Mutating a minibinder against a Gimesia lipoprotein-sorting protein

The target is the outer membrane lipoprotein-sorting protein from Gimesia: MSVRLILSLTLLFCLTSPTLSTATDPDPTPVAKRELNPAETEHALQLLAEELTKNLDAIHTWQGAYQFRDESNFENPRSTTGGRTWRTIQGQYTFWLDEIQDRLRVNFNKTEKPNEFNQFGTPEPVKIDSPTNNQRIVIGTDLYELSEERFASVKGFPNHLLKQTRAGRVLFRKFRFESEDNSHFFDPRDLFGGEAYTSVRNPQIYLSVLRGEHGEELQQKYDRQLSITELQGEDGQKQYQFKLKYTPSNPDGIPRYKMTTYDSQAGWNVTRYEELLGSRVIHKRTILYKNVDGIYLPQEVDIAHFKQDRGRRADPYHRQNFKLVESKLNQPLDTNLFEIKSLELKPGERIVDQIRGKAFVQYEDRLVPASQFPLLIK

The starting minibinder is: MWKHRYDVLAFKGDDVKTYKADIYTNTPFRPSDEKIDAALDAGFERYPDYNPVEVYLLYVEEV

Folding the sequences together gives this model.
Amino acid sequence: MSVRLILSLTLLFCLTSPTLSTATDPDPTPVAKRELNPAETEHALQLLAEELTKNLDAIHTWQGAYQFRDESNFENPRSTTGGRTWRTIQGQYTFWLDEIQDRLRVNFNKTEKPNEFNQFGTPEPVKIDSPTNNQRIVIGTDLYELSEERFASVKGFPNHLLKQTRAGRVLFRKFRFESEDNSHFFDPRDLFGGEAYTSVRNPQIYLSVLRGEHGEELQQKYDRQLSITELQGEDGQKQYQFKLKYTPSNPDGIPRYKMTTYDSQAGWNVTRYEELLGSRVIHKRTILYKNVDGIYLPQEVDIAHFKQDRGRRADPYHRQNFKLVESKLNQPLDTNLFEIKSLELKPGERIVDQIRGKAFVQYEDRLVPASQFPLLIK
Amino acid sequence: MWKHRYDVLAFKGDDVKTYKADIYTNTPFRPSDEKIDAALDAGFERYPDYNPVEVYLLYVEEV
Repeated sequence: MSVRLILSLTLLFCLTSPTLSTATDPDPTPVAKRELNPAETEHALQLLAEELTKNLDAIHTWQGAYQFRDESNFENPRSTTGGRTWRTIQGQYTFWLDEIQDRLRVNFNKTEKPNEFNQFGTPEPVKIDSPTNNQRIVIGTDLYELSEERFASVKGFPNHLLKQTRAGRVLFRKFRFESEDNSHFFDPRDLFGGEAYTSVRNPQIYLSVLRGEHGEELQQKYDRQLSITELQGEDGQKQYQFKLKYTPSNPDGIPRYKMTTYDSQAGWNVTRYEELLGSRVIHKRTILYKNVDGIYLPQEVDIAHFKQDRGRRADPYHRQNFKLVESKLNQPLDTNLFEIKSLELKPGERIVDQIRGKAFVQYEDRLVPASQFPLLIK
Repeated sequence: MWKHRYDVLAFKGDDVKTYKADIYTNTPFRPSDEKIDAALDAGFERYPDYNPVEVYLLYVEEV
């Protein structure tokens, strides 16, 4: 991307956007580089398991905010310049985490900018949904989600007419860990990078994760090899670069790699992650850390996804950035934030309890079965 | 190719059933009305006593 294009994007968002993703590769020029032998590998694994779980265990409560930017594109068949069109989402996640009582509240406000052309390449921009304000409260395994960007569709009824009547909010109650949905839920702990186990506080379980021993079904289908390279920079900086190679049992299959960098100057947290299919990077994450009261927190996270079948020169088709804009650790939280009434449902707003399979409506200061609401309003 | 995952809600009085419906498209934008109607129809077979009337987008991801 040319410097003039970068400057134009920066100027467009100067008042609302942080300085993003323009940083150079943070990896130091190494003074020494070597592959670890088995004894050194075991030492590195023990060190990482202890340091990473120590950092996570130090977080008892965490409140803060991340500024978020998401950019995606698709080819515009009408473009005569060969340029890509970007769809931009930006907003802020505000959160309150109580690790002691296993509670999390997240508020997300976003704004979307559509591309210039619709999916068919005509000059009429594709309309996107209105900006949303989503509020979520998680207590253990229960998720309460208040959504303002819902629509209803009725069979055979034109959706443009339904959109005029879908304004309002619906509160859903459901299980937090429906497996495929969890990957699209914001949790500030997931920003530490690495595998899905970064929130694990048990060093022995974390050690198993570091060895790539989780995902037993994949282990049965693939030969998994771990190698660790130590990099030592100036000023005593160390990095461990993990390479997990997945060799498919089919000899014609394409090997996969997970490449993870742990950095001593980041409290041994992950600073870089790459996933490769053969020689092609398909997923990349970089993480800068801030030390807050002796605890390392993700200061800025850059995520990029690449298509597998693009040629030698491929821009990412999807980019995300998170930037920490405020943070308080281990301070008392207002416990009212985790109560359902803090969502402030208005009279007539609906609650869909997917766990009990029941619908309710807010009436005065209580919930009533949805069928009773017309009888109560006179 | 883009997967759009929806919650479909089907009602019988105060009782609600939900199921997941996946719609695949060439772009990340909202699927056609015909594809959304087809997702509603799948609930008819699963919950024949319920009226599948509402569709809520959960997420969109490229596959």

All structures and mutation effects described here come from computer prediction, not from experiment.

What does I36V+Y56M do to the starting binder? Its helical Ile36 rests on target Ser153, while Tyr56, on the third strand, lies against target Arg150, Val170 and Phe172 and hydrogen-bonds to Arg350. The pair is predicted to impair binding severely, and no reliable pose emerges. Lost packing could be responsible at either site.

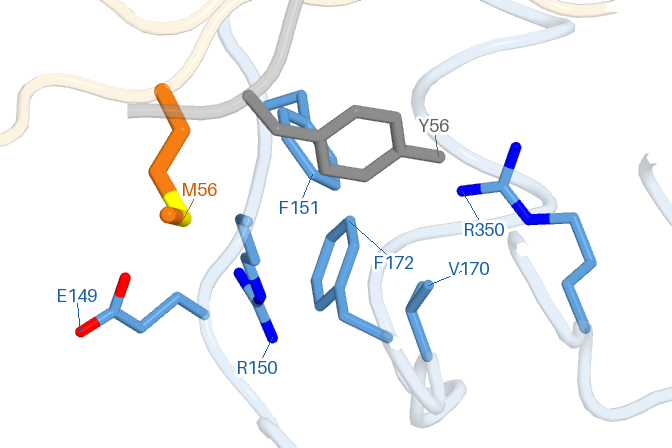
Y56M near target Val170, Phe172 and Arg350, with the old side chain gray, the new one orange and target residues blue. In every panel, a dashed line is a polar contact in that particular model; the discussion ignores those that don't recur across predictions.

What about Y56D alone, replacing that same tyrosine? The modelled interaction gets weaker, and the binder's placement becomes uncertain. Aspartate is probably too short to cover target Phe172, and its charge may be unwelcome near Glu149.

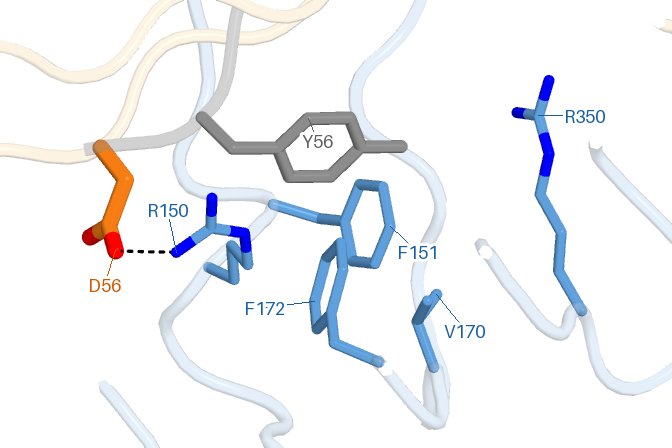
Y56D beside target Arg150, Val170, Phe172 and Arg350.

How does D14F+V53Y fare? The binder's loop residue Asp14 pairs backbones with target Ala359, touches Pro369 and hydrogen-bonds to Ala370 and Ser371; Val53 only grazes target Ser153 and Val154. This mutant is predicted to impair binding and finds no dependable pose. Phenylalanine cannot make aspartate's side-chain hydrogen bonds, though crowding by the new tyrosine could also contribute.

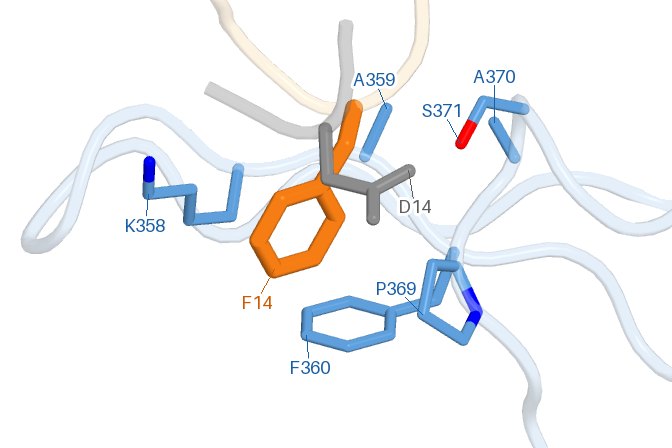
D14F among target Ala359, Pro369, Ala370 and Ser371.

What happens with L9F+P52Y? Leu9, on the binder's first strand, sits on target Phe172 and Val352, whereas Pro52 has no lasting contact. The modelled interaction gets stronger, making this mutant the baseline. Phe9 keeps both partners and adds target Gln354, and Tyr52 settles on target Ser153 and Val154. Elsewhere, binder His4 and Phe11 gain contacts, while Asp41 loses its salt bridge and Tyr56 its hydrogen bond. The rings plausibly bury more surface, but their shares cannot be separated.

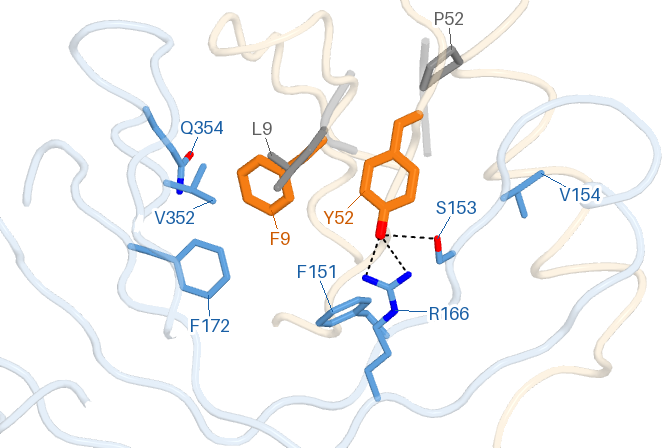
L9F+P52Y with target Ser153, Val154, Phe172, Val352 and Gln354.

And R5D+D14P? Binder Arg5 now just brushes target Glu180 and Asp181, while Asp14 still holds target Ala359 and Ser371. Predicted binding is greatly impaired, with no trustworthy pose. Asp5 would bring negative charge toward acidic neighbours, and proline lacks both the backbone NH and the carboxylate of Asp14. Either could be costly.

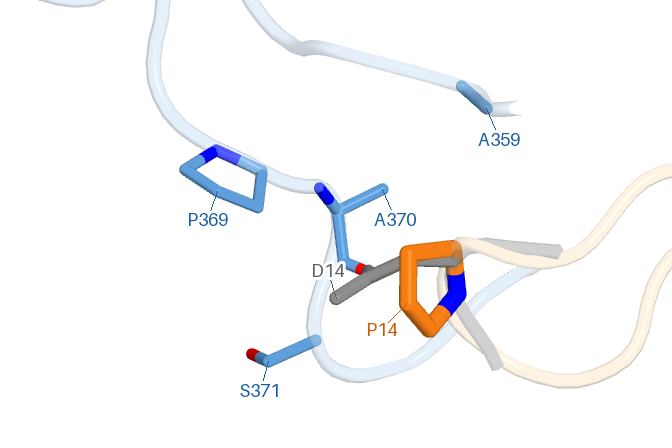
D14P next to target Ala359, Pro369, Ala370 and Ser371.

What does Y56R do, given that the baseline's Tyr56 lies on target Glu149, Val170 and Phe172? It is predicted to improve binding and is carried forward. Arg56 forms salt bridges with target Glu145 and Glu149 and lies along Phe151 and Phe172, despite the like charge of nearby Lys174. This site seems to favor a side chain long enough to cover the rings, ideally with a positive tip for the glutamates. Aspartate and methionine would not supply that charge.

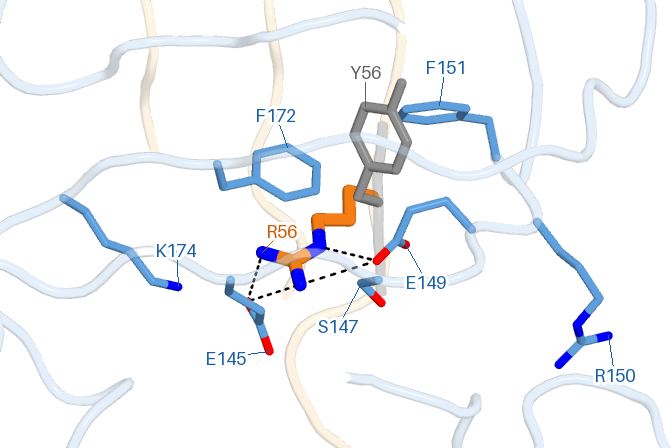
Y56R amid target Glu145, Glu149, Phe151, Phe172 and Lys174.

Does Y50D matter, when the binder's loop residue Tyr50 scarcely reaches target Phe157? The modelled interaction gets weaker. Asp50 makes no stable contact, and elsewhere binder Arg5 loses a salt bridge to target Glu180 and binder Val16 leaves target Ala359. The local contacts do not explain this result.

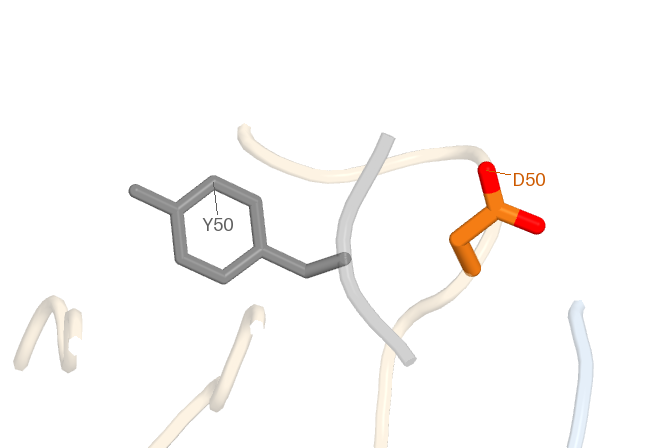
Y50D, with the old binder laid onto the new pose and no target residue close enough to draw.

What comes of K20V+T27D? Binder Lys20 lightly touches target Asp181, and Thr27, in a loop, rests on target Phe74 and Pro77. Predicted binding is essentially unchanged, so the baseline stays. Val20 has no steady partner, while Asp27 keeps Pro77 and exchanges Phe74 for a salt bridge with target Arg78. Gains and losses may cancel, and an exposed salt bridge often adds little.

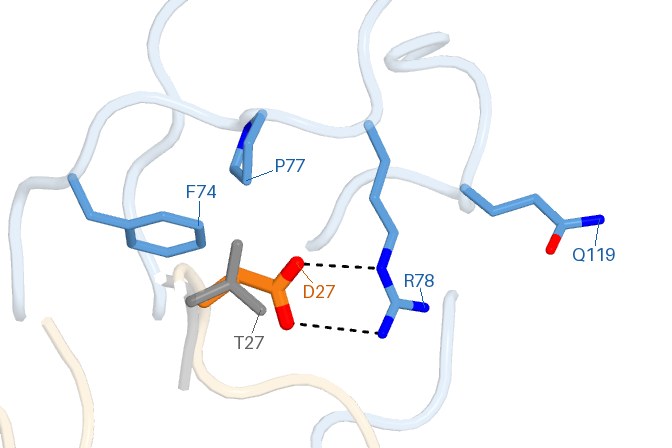
T27D near target Phe74, Pro77 and Arg78.

How about R56H+Y59L? Binder Arg56 bridges target Glu145 and Glu149, and Tyr59 hydrogen-bonds to target Glu180 and leans on His184. Together the mutations are predicted to impair binding. His56 still touches target Phe172 and hydrogen-bonds to Ser147, but the salt bridges vanish; Leu59 contacts only target Asp181. Histidine, shorter and mostly neutral, probably suits the glutamates less well, although losing Tyr59 may matter too.

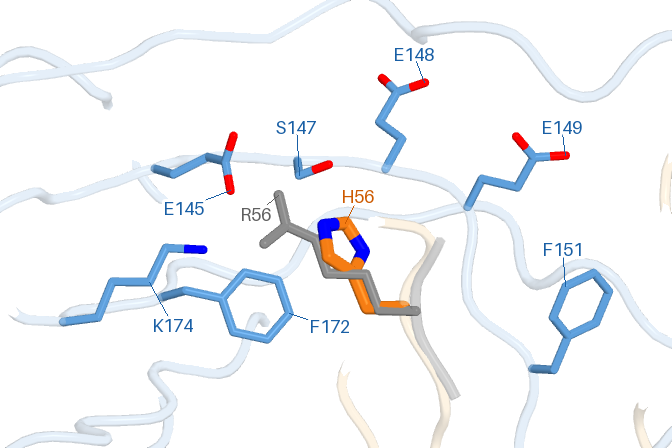
R56H with target Glu145, Ser147, Glu149 and Phe172.

What is the effect of Y52A+V60T? In this baseline, binder Tyr52 only skims target Lys155, Gly156, Arg350 and Leu375, and Val60 has no regular partner. The modelled interaction stays about level, and neither mutation is kept. Ala52 touches target Phe157, while Thr60 remains free. Binder Val55 gains a backbone bond to target Ser153, as Phe29, Arg30 and Asp37 of the binder lose contacts. The ring at 52 therefore looks dispensable here.

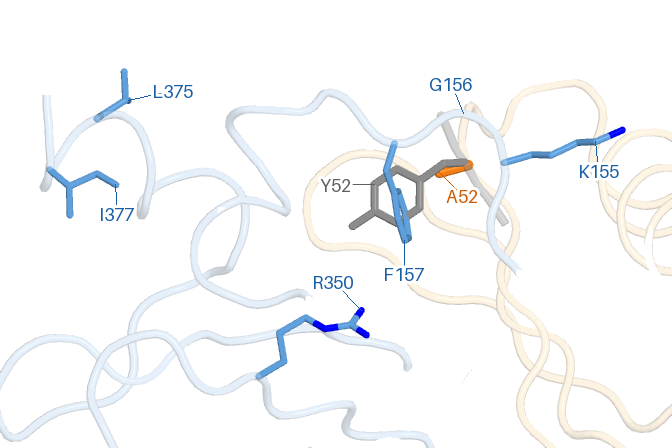
Y52A near target Lys155, Gly156, Phe157, Arg350 and Leu375.

What follows from F11P+D33S? Binder Phe11 lies on target Ala359, and the helix's Asp33 forms a salt bridge with target Lys163. The modelled interaction gets much weaker, leaving the pose unresolved. Proline removes the ring and may distort the first strand, while serine gives up the charge pair; their effects cannot be told apart.

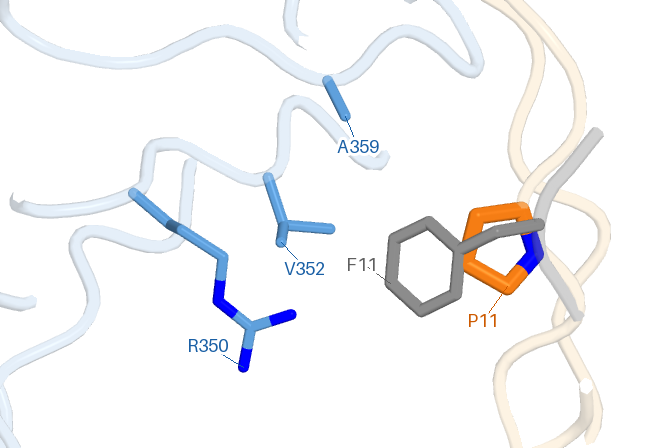
F11P by target Arg350, Val352 and Ala359, with the mutant laid onto the earlier design's pose.

Where does P28G+L57F lead? The binder's loop residue Pro28 touches target Phe74, and Leu57, on the third strand, meets target Asp129. This pair is predicted to improve binding and becomes the baseline. Gly28 makes a backbone hydrogen bond with Phe74, and Phe57 covers both Asp129 and Ser130. Binder Trp2, Phe29 and Leu40 also pick up target Asn73, Thr85 and Val154, respectively. Glycine's flexibility may let the loop settle closer, or the larger ring may fill more space, or both.

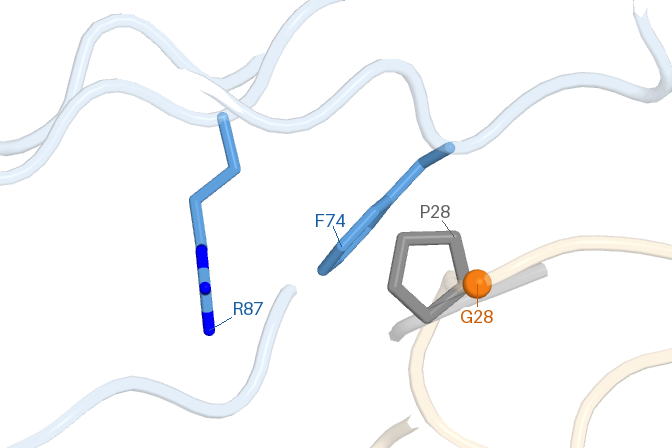
P28G beside target Phe74 and Arg87.

What does F11I+L40M change? Binder Phe11 sits against target Val352 and Ala359, and helical Leu40 against target Ala152, Ser153 and Val154. Predicted binding is sharply impaired. Ile11 makes only glancing contacts, and Met40 shifts from Val154 toward target Phe151. Binder Gly28 loses its backbone bond, and Trp2 and Asp37 lose packing. Both hydrophobic replacements may fit poorly enough to unsettle the wider interface.

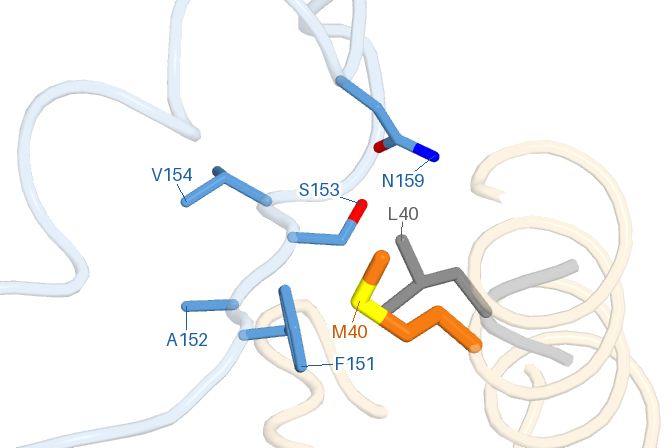
L40M along target Phe151, Ala152, Ser153 and Val154.

Which design comes out best? It carries L9F+P28G+P52Y+Y56R+L57F, has a confidently modelled interface, and is predicted to bind far better than the start: MWKHRYDVFAFKGDDVKTYKADIYTNTGFRPSDEKIDAALDAGFERYPDYNYVEVRFLYVEEV

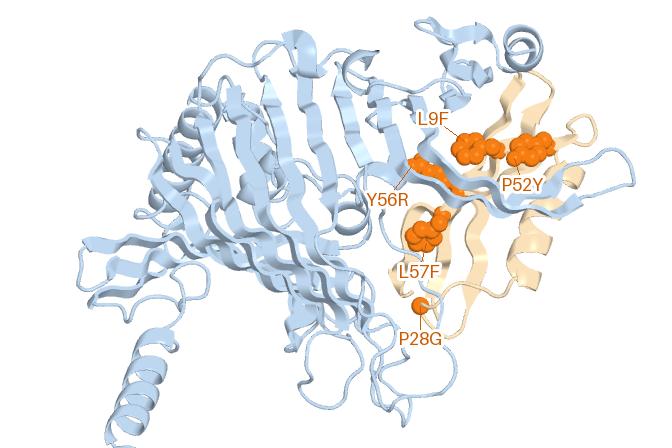
The final complex, with the target pale blue, the binder pale orange and side chains that differ from the start as orange spheres.

So what does this target want? The predictions favor a long, positive side chain at binder position 56, spanning target Phe151 and Phe172 to reach Glu145 and Glu149. This is the only gain traced to a single mutation. Paired mutants support aromatic rings at binder positions 9 and 11, over target Phe172, Val352 and Ala359, along with Phe57 against target Asp129, Gly28 beside target Phe74, and Leu40 on target residues 152 to 154.

Backbone pairing also holds the modelled complex: binder Asp14 and Val16 bond to target Ala359 and Gly357, and binder Asn51, Val53 and Val55 to target Gly156, Val154 and Ala152. The predictions favor keeping Asp14, whose side chain suits target Ser371, whereas binder positions 20, 27, 52 and 60 look more tolerant. They disfavor aspartate at 50 or 56 and, less certainly because those mutations came in pairs, proline at 11 or 14 and shorter side chains at 11 or 56.